Interviewer: This site on a bacterial cytokinin riboside 5'-monophosphate phosphoribohydrolase mixes glycine- and serine-rich loops with nonpolar and charged side chains. How does a binder cover the greasy parts without stranding the polar ones?

The target is: MRRICVFCGSSTGRDPVYAEQAAALGKLLAERGIGLVYGGASVGIMGIVADAALAAGGEVFGVIPQHLKRVEIAHAGLTELHVTADMHERKAKMAELSDGFLALPGGAGTLEELAEIWTWAQLGLHAKPLGLVDVAGYYRPLREFADHMVAEGFLRQEHRDLLFVDSDPAALLDAFAEYEAPDVAKWLR

The starting 63-residue minibinder is: SRERLAALIGEAISNALFLADFIVAREEAEEDGASDEKQELVTEYVEALEEALRETLEEIARQ

A model of the two together, with the target as the first chain:
Amino acid sequence: MRRICVFCGSSTGRDPVYAEQAAALGKLLAERGIGLVYGGASVGIMGIVADAALAAGGEVFGVIPQHLKRVEIAHAGLTELHVTADMHERKAKMAELSDGFLALPGGAGTLEELAEIWTWAQLGLHAKPLGLVDVAGYYRPLREFADHMVAEGFLRQEHRDLLFVDSDPAALLDAFAEYEAPDVAKWLR
Amino acid sequence: SRERLAALIGEAISNALFLADFIVAREEAEEDGASDEKQELVTEYVEALEEALRETLEEIARQ
Repeated sequence: MRRICVFCGSSTGRDPVYAEQAAALGKLLAERGIGLVYGGASVGIMGIVADAALAAGGEVFGVIPQHLKRVEIAHAGLTELHVTADMHERKAKMAELSDGFLALPGGAGTLEELAEIWTWAQLGLHAKPLGLVDVAGYYRPLREFADHMVAEGFLRQEHRDLLFVDSDPAALLDAFAEYEAPDVAKWLR
Repeated sequence: SRERLAALIGEAISNALFLADFIVAREEAEEDGASDEKQELVTEYVEALEEALRETLEEIARQ
């Protein structure tokens, strides 16, 4: 794995543990020689994970749409800044640069990014691993609801199984290193 | 064209979701007593997203 995309919030949340674990993830990626791909903002969890990766000597790749470029220039020190025409191209470029996806705690924008990349995996449009870093139980309600979707027949177990969930980001990265994507022919049967 | 309209709708949704997130971030920075520089930065994100959303909605109306 060369690069991991991290979806995360523009806020820091109420508990200092969110910021602490974001910094720990940034450091962990750098220590493993894994580049960070992220949304380019210098505030909130996004800023914290990027700063921690850079401080630990890691590579950081920001992807930002043209309409936010002026604001992002204030966040110096990125390894590369990719400027896209719009939000659609931003999401596509983030995925293109990355060998896998993690979500830290965040708001509606983070959930949208997660849902999109998860759906792409369900349809076989990419073969990359994805997971939730379950910081202090933040993602427990979502994990439970995804399991409930399966129980009620609105989500296939095979598609639920594409989404890794762990409170330990090292365990997620280890699982990603061993990941074998489902065969597209299997989905068509 | 249907393809252009679908792309504009998707863009509007993405900008709106991130706008909502940055509005929460602005409230957080104010409540936490963040520096004037940080509060101004978050406000710039909100203003850029508001403008982008407004422009996208205007383009949709012209379709």

Designer: Each step tests replacements on the template, the best binder so far. All structures and changes in binding are predictions, not measurements.

Interviewer: In the binder's first helix, Leu17 rests on target Ala108 and Glu112, while Glu28 touches target Ser11 and hydrogen-bonds to Thr12 and Gly13. Does L17E with E28M give the target a stronger partner?

Designer: No, a weaker one is predicted, with no reliable pose. Methionine cannot replicate glutamate's hydrogen bonds, and the new Glu17 may repel target Glu112.

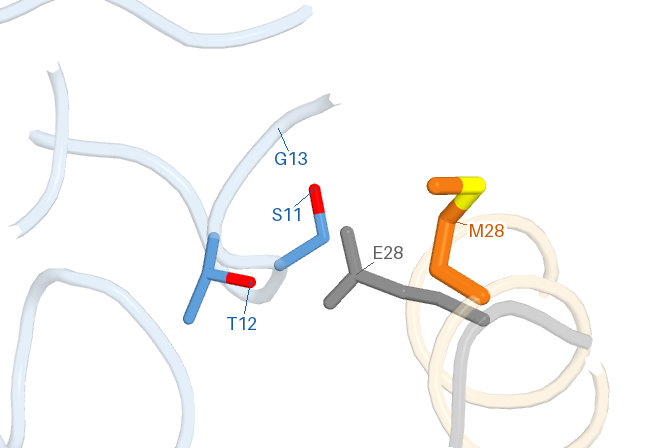
E28M beside target Ser11, Thr12 and Gly13, with the old side chain gray, the new one orange and target residues blue. These views use one predicted model apiece and draw its polar contacts as dashes; the discussion ignores those that don't recur across predictions.

Interviewer: Binder Glu11 hydrogen-bonds to the target backbone at Met87 and His88, and binder Phe18 lies against target Met87, Gly109 and Glu113. How does E11Q with F18Y fare?

Designer: It fares worse in the prediction, and its placement is uncertain. Glutamate's charge may suit that backbone despite target Asp86 nearby, but either replacement could be responsible.

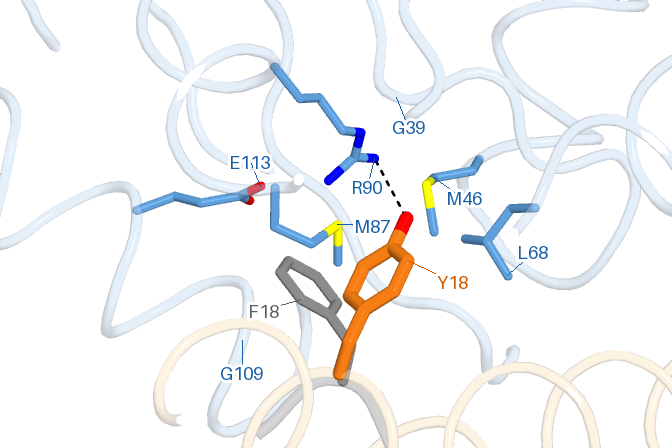
F18Y among target Met87, Arg90, Gly109 and Glu113.

Interviewer: E11F changes that glutamate too, while L49I and A52L alter second-helix residues touching target Leu68 and His67, respectively. Will the target be bound less tightly?

Designer: Yes, far less tightly, as modelled. No dependable pose emerges, so lost hydrogen bonds and crowding are only possibilities.

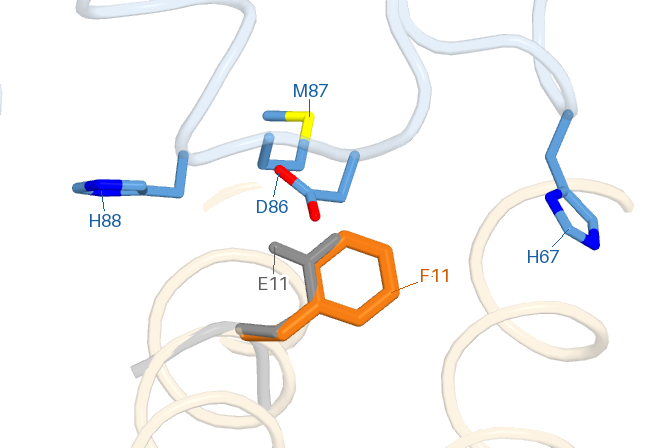
E11F near target His67, Asp86, Met87 and His88.

Interviewer: I23E and K38Y replace one residue in each helix, neither in steady contact with the target. Do they make a stronger partner?

Designer: Yes, a stronger one is predicted, and it becomes the template. Binder Tyr38 meets target Val43 and hydrogen-bonds to the Gly44 backbone, though binder Leu17 loses target Ala108. Binder Glu23 makes no lasting contact, so the tyrosine is the likelier contributor, without being isolated.

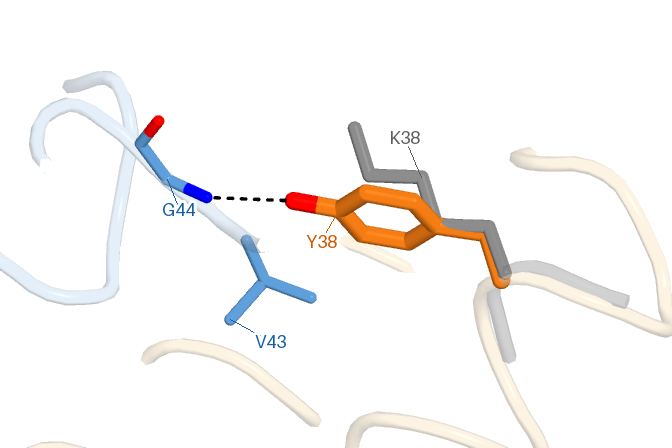
K38Y beside target Val43 and Gly44.

Interviewer: How does L49Y fare, replacing the leucine against target Leu68?

Designer: It fares better in the model and is kept. Tyrosine retains target Leu68 and also reaches Met87. Bridging two nonpolar side chains probably outweighs the lost backbone hydrogen bond between binder Ala25 and target Ser11.

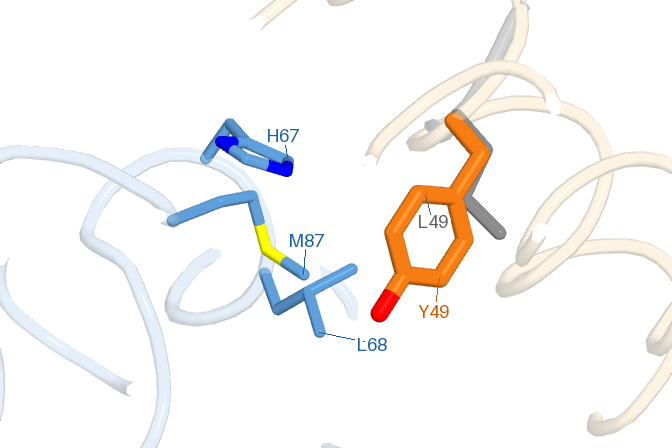
L49Y with target His67, Leu68 and Met87.

Interviewer: In the binder's first helix, Asn15 hydrogen-bonds to target His67, and Val24 grazes target Ser11. Will binding be looser after N15L and V24A?

Designer: No, it is predicted to tighten, and both carry forward. Binder Leu15 settles against target Met87, while the alanine still just brushes Ser11. Covering the methionine may help, even though binder Ser14 loses its hydrogen bond to target Lys91.

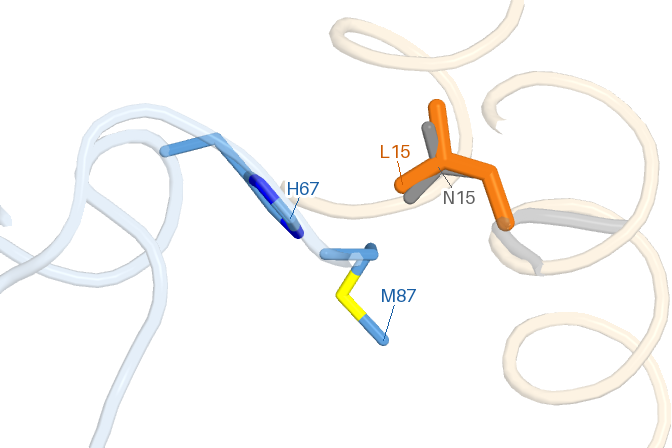
N15L with target His67 and Met87.

Interviewer: F18Y changes the ring near target Glu113, E28D shortens the glutamate at target Thr12, and E44D shortens a second-helix residue on target Val71. Is this a stronger partner?

Designer: No, it is computed to be weaker. Binder Tyr18 adds a hydrogen bond to target Glu113, binder Asp44 keeps Val71, and binder Ser14 regains Lys91. But binder Asp28 trades its loop hydrogen bonds for a salt bridge with target Arg14, perhaps a poor exchange forced by its shorter reach.

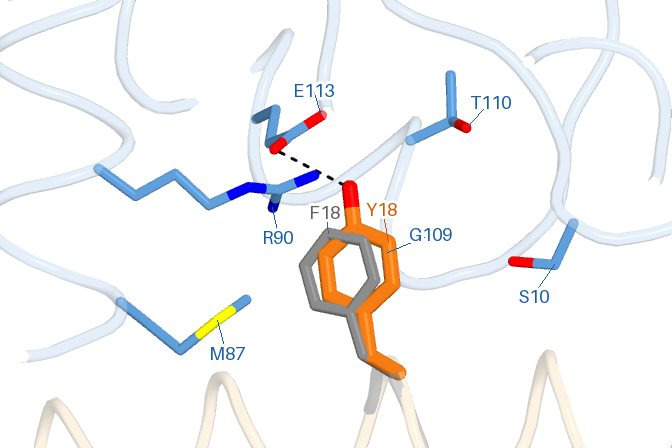
F18Y with target Met87, Arg90, Gly109 and Glu113.

Interviewer: Binder Tyr45, in the second helix, nestles among target Ala41, Val43, Leu68 and Ile73 and hydrogen-bonds to Ser42. Will the target be held less tightly after Y45K?

Designer: Yes, far less tightly by prediction, with no trustworthy pose. A flexible, charged lysine presumably cannot stand in for a broad ring tipped with a hydroxyl.

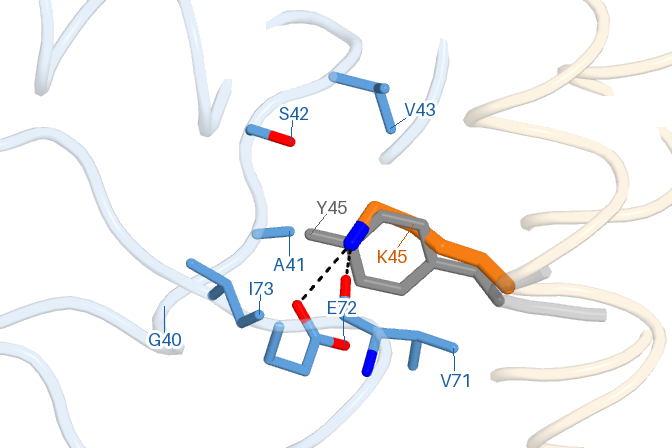
Y45K near target Ala41, Ser42, Val43 and Ile73.

Interviewer: F18H changes the ring on target Met87, Gly109 and Glu113, A34R a loop residue without steady contacts, and E44Q the neighbor of target Val71. How do they fare?

Designer: Better, in the prediction, and all three enter the template. Their contacts stay the same, while binder Asp21 gains a backbone hydrogen bond to target Ser10. That explains little, though histidine may suit the partly polar surroundings.

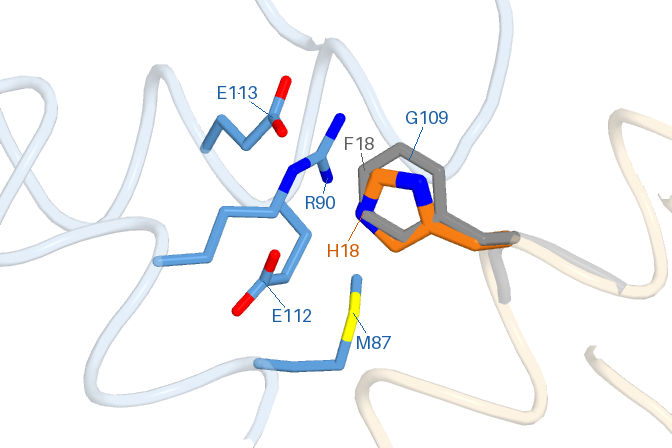
F18H among target Met87, Arg90, Gly109, Glu112 and Glu113.

Interviewer: Binder Glu11 bonds to target Met87 and His88, binder Leu17 touches Glu112, and binder Tyr38 holds Val43 and Gly44. Do E11H, L17M and Y38M make a stronger partner?

Designer: No, a far weaker one is predicted. Binder His11 loses the bond to target His88, and binder Met38 the bond to Gly44. Those backbone bonds seem to matter more than the new contacts of binder Met17 with target Ala108 and binder Arg34 with target Thr12.

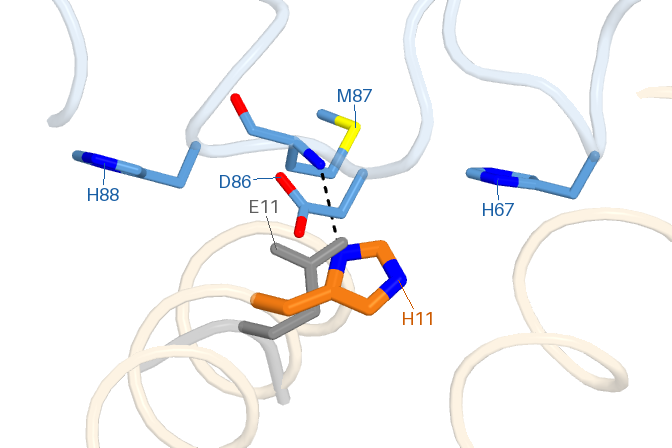
E11H beside target Asp86, Met87 and His88.

Interviewer: Binder Phe22 touches target Ser10, and binder Tyr49 now spans target His67, Leu68 and Met87. How does F22Y with Y49F fare?

Designer: Far worse, as modelled. Binder Tyr22 reaches target Met46, but binder Phe49 has no steady contact and binder Glu28 loses part of its grip. Other contacts shift too, suggesting that the binder sits differently.

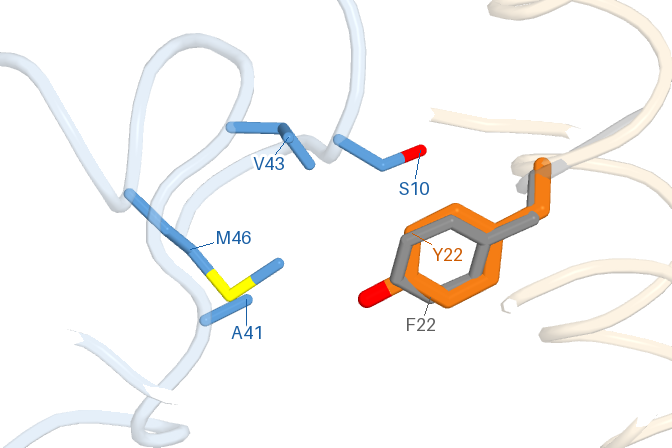
F22Y with target Ser10, Ala41, Val43 and Met46.

Interviewer: E28P removes the glutamate at target Ser11 through Gly13, and Q44N shortens the side chain on target Val71. Will binding be looser?

Designer: Yes, it is expected to be much looser. Binder Asn44 keeps its contact, but binder Pro28 has no steady one, and binder Ala25 leaves target Ser10. Proline forfeits the hydrogen bonds and may also distort the helix.

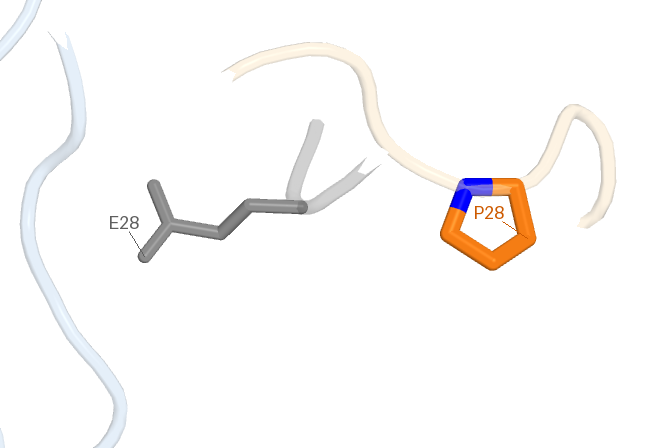
E28P, with the old binder laid onto the new pose and no target residue close enough to draw.

Interviewer: Binder Ala48 lies against target His67. Does A48L give a stronger partner?

Designer: No, a roughly equivalent one is predicted, so the template stays. Leucine touches target Leu68 and Arg70 instead, apparently an even trade.

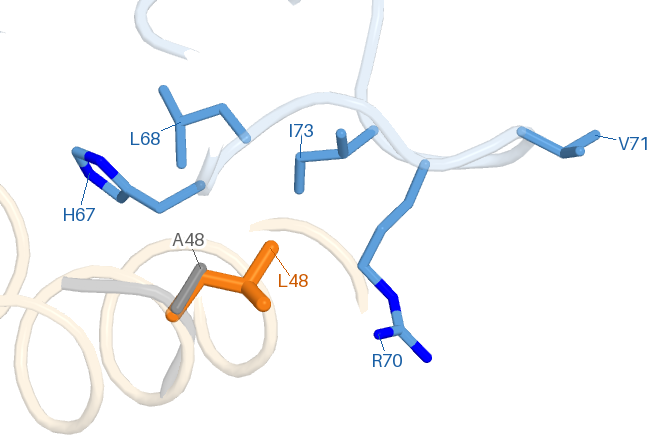
A48L near target His67, Leu68 and Arg70.

Interviewer: How does L17A with E51R fare? The leucine touches target Glu112, and the glutamate forms a salt bridge with target Arg70.

Designer: About equally in the model, and neither is kept. Binder Ala17 touches target Ala108 and Glu112, and the salt bridge disappears. Binder His18 gains a hydrogen bond to target Glu113 as binder Asp21 loses its bond to Ser10. Leucine's bulk and the bridge both look dispensable, unless the effects cancel.

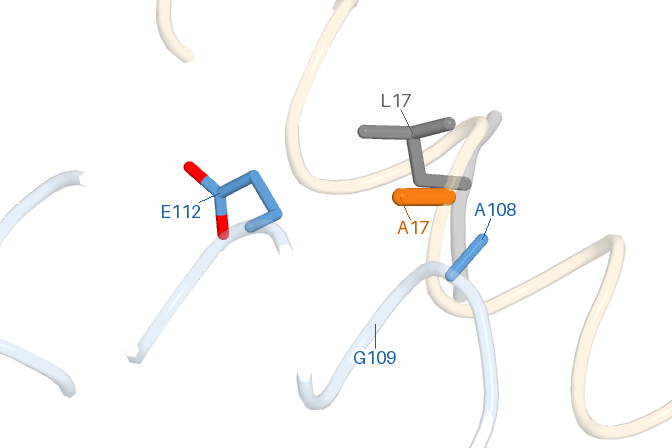
L17A beside target Ala108, Gly109 and Glu112.

Interviewer: L17F enlarges that same leucine, and Y49F takes the hydroxyl off the ring on target His67, Leu68 and Met87. Will the target be bound less tightly?

Designer: Yes, less tightly, the prediction says. Binder Phe17 adds target Ala108 and binder Phe49 keeps all three neighbors, yet binder Asp21, Glu28 and Tyr45 each lose a loop contact. Both Y49F variants do worse, hinting that the hydroxyl matters, though its contacts do not show why.

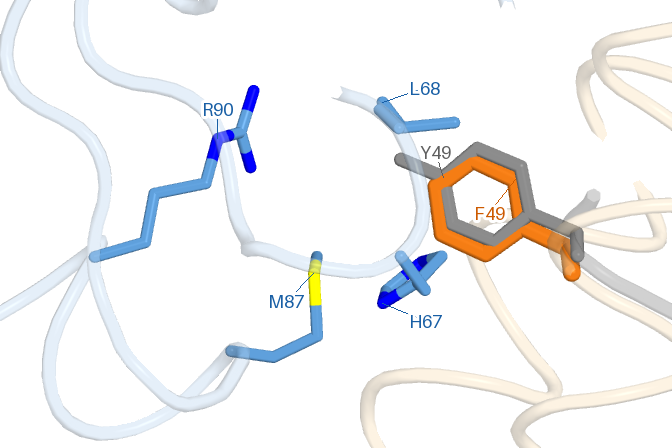
Y49F with target His67, Leu68, Met87 and Arg90.

Interviewer: Which design is best overall?

Designer: The template carrying N15L, F18H, I23E, V24A, A34R, K38Y, E44Q and L49Y. Its predicted binding is far better than the start's, and its interface is confidently modelled.

Its sequence is: SRERLAALIGEAISLALHLADFEAAREEAEEDGRSDEYQELVTQYVEAYEEALRETLEEIARQ

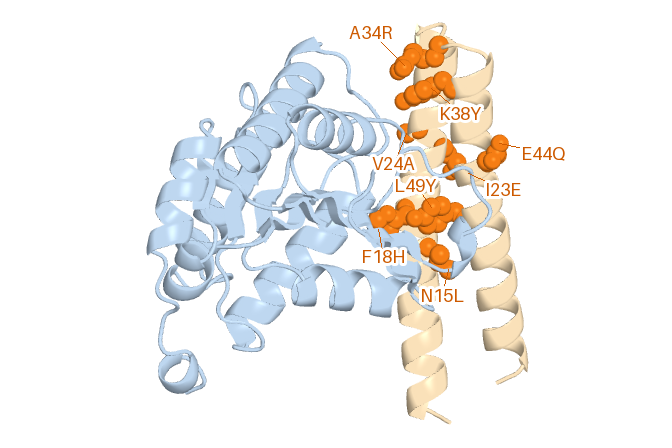
The final complex, with the target pale blue, the binder pale orange and side chains that differ from the start as orange spheres.

Interviewer: What does this target want from a binder?

Designer: The predictions favor hydrogen bonds to its backbone, with nonpolar cover alongside. On the binder's first helix, that means Glu11 for target Met87 and His88, and Glu28 for target Thr12 and Gly13. Binder Asp21 does likewise at target Ala108 and Gly109, though it is never varied. Binder Leu15 and His18 cover target Met87.

On the second helix they favor tyrosines: Tyr38 and Tyr45 along the target loop around Val43, and Tyr49 across target Leu68 and Met87. Single replacements support Tyr45 and Tyr49, while the other preferences come from combined changes.

Binder position 48, and perhaps 17 and 51, allow some latitude. The predictions disfavor lysine at 45, and variants that give up Glu11, Glu28 or any of those three tyrosines.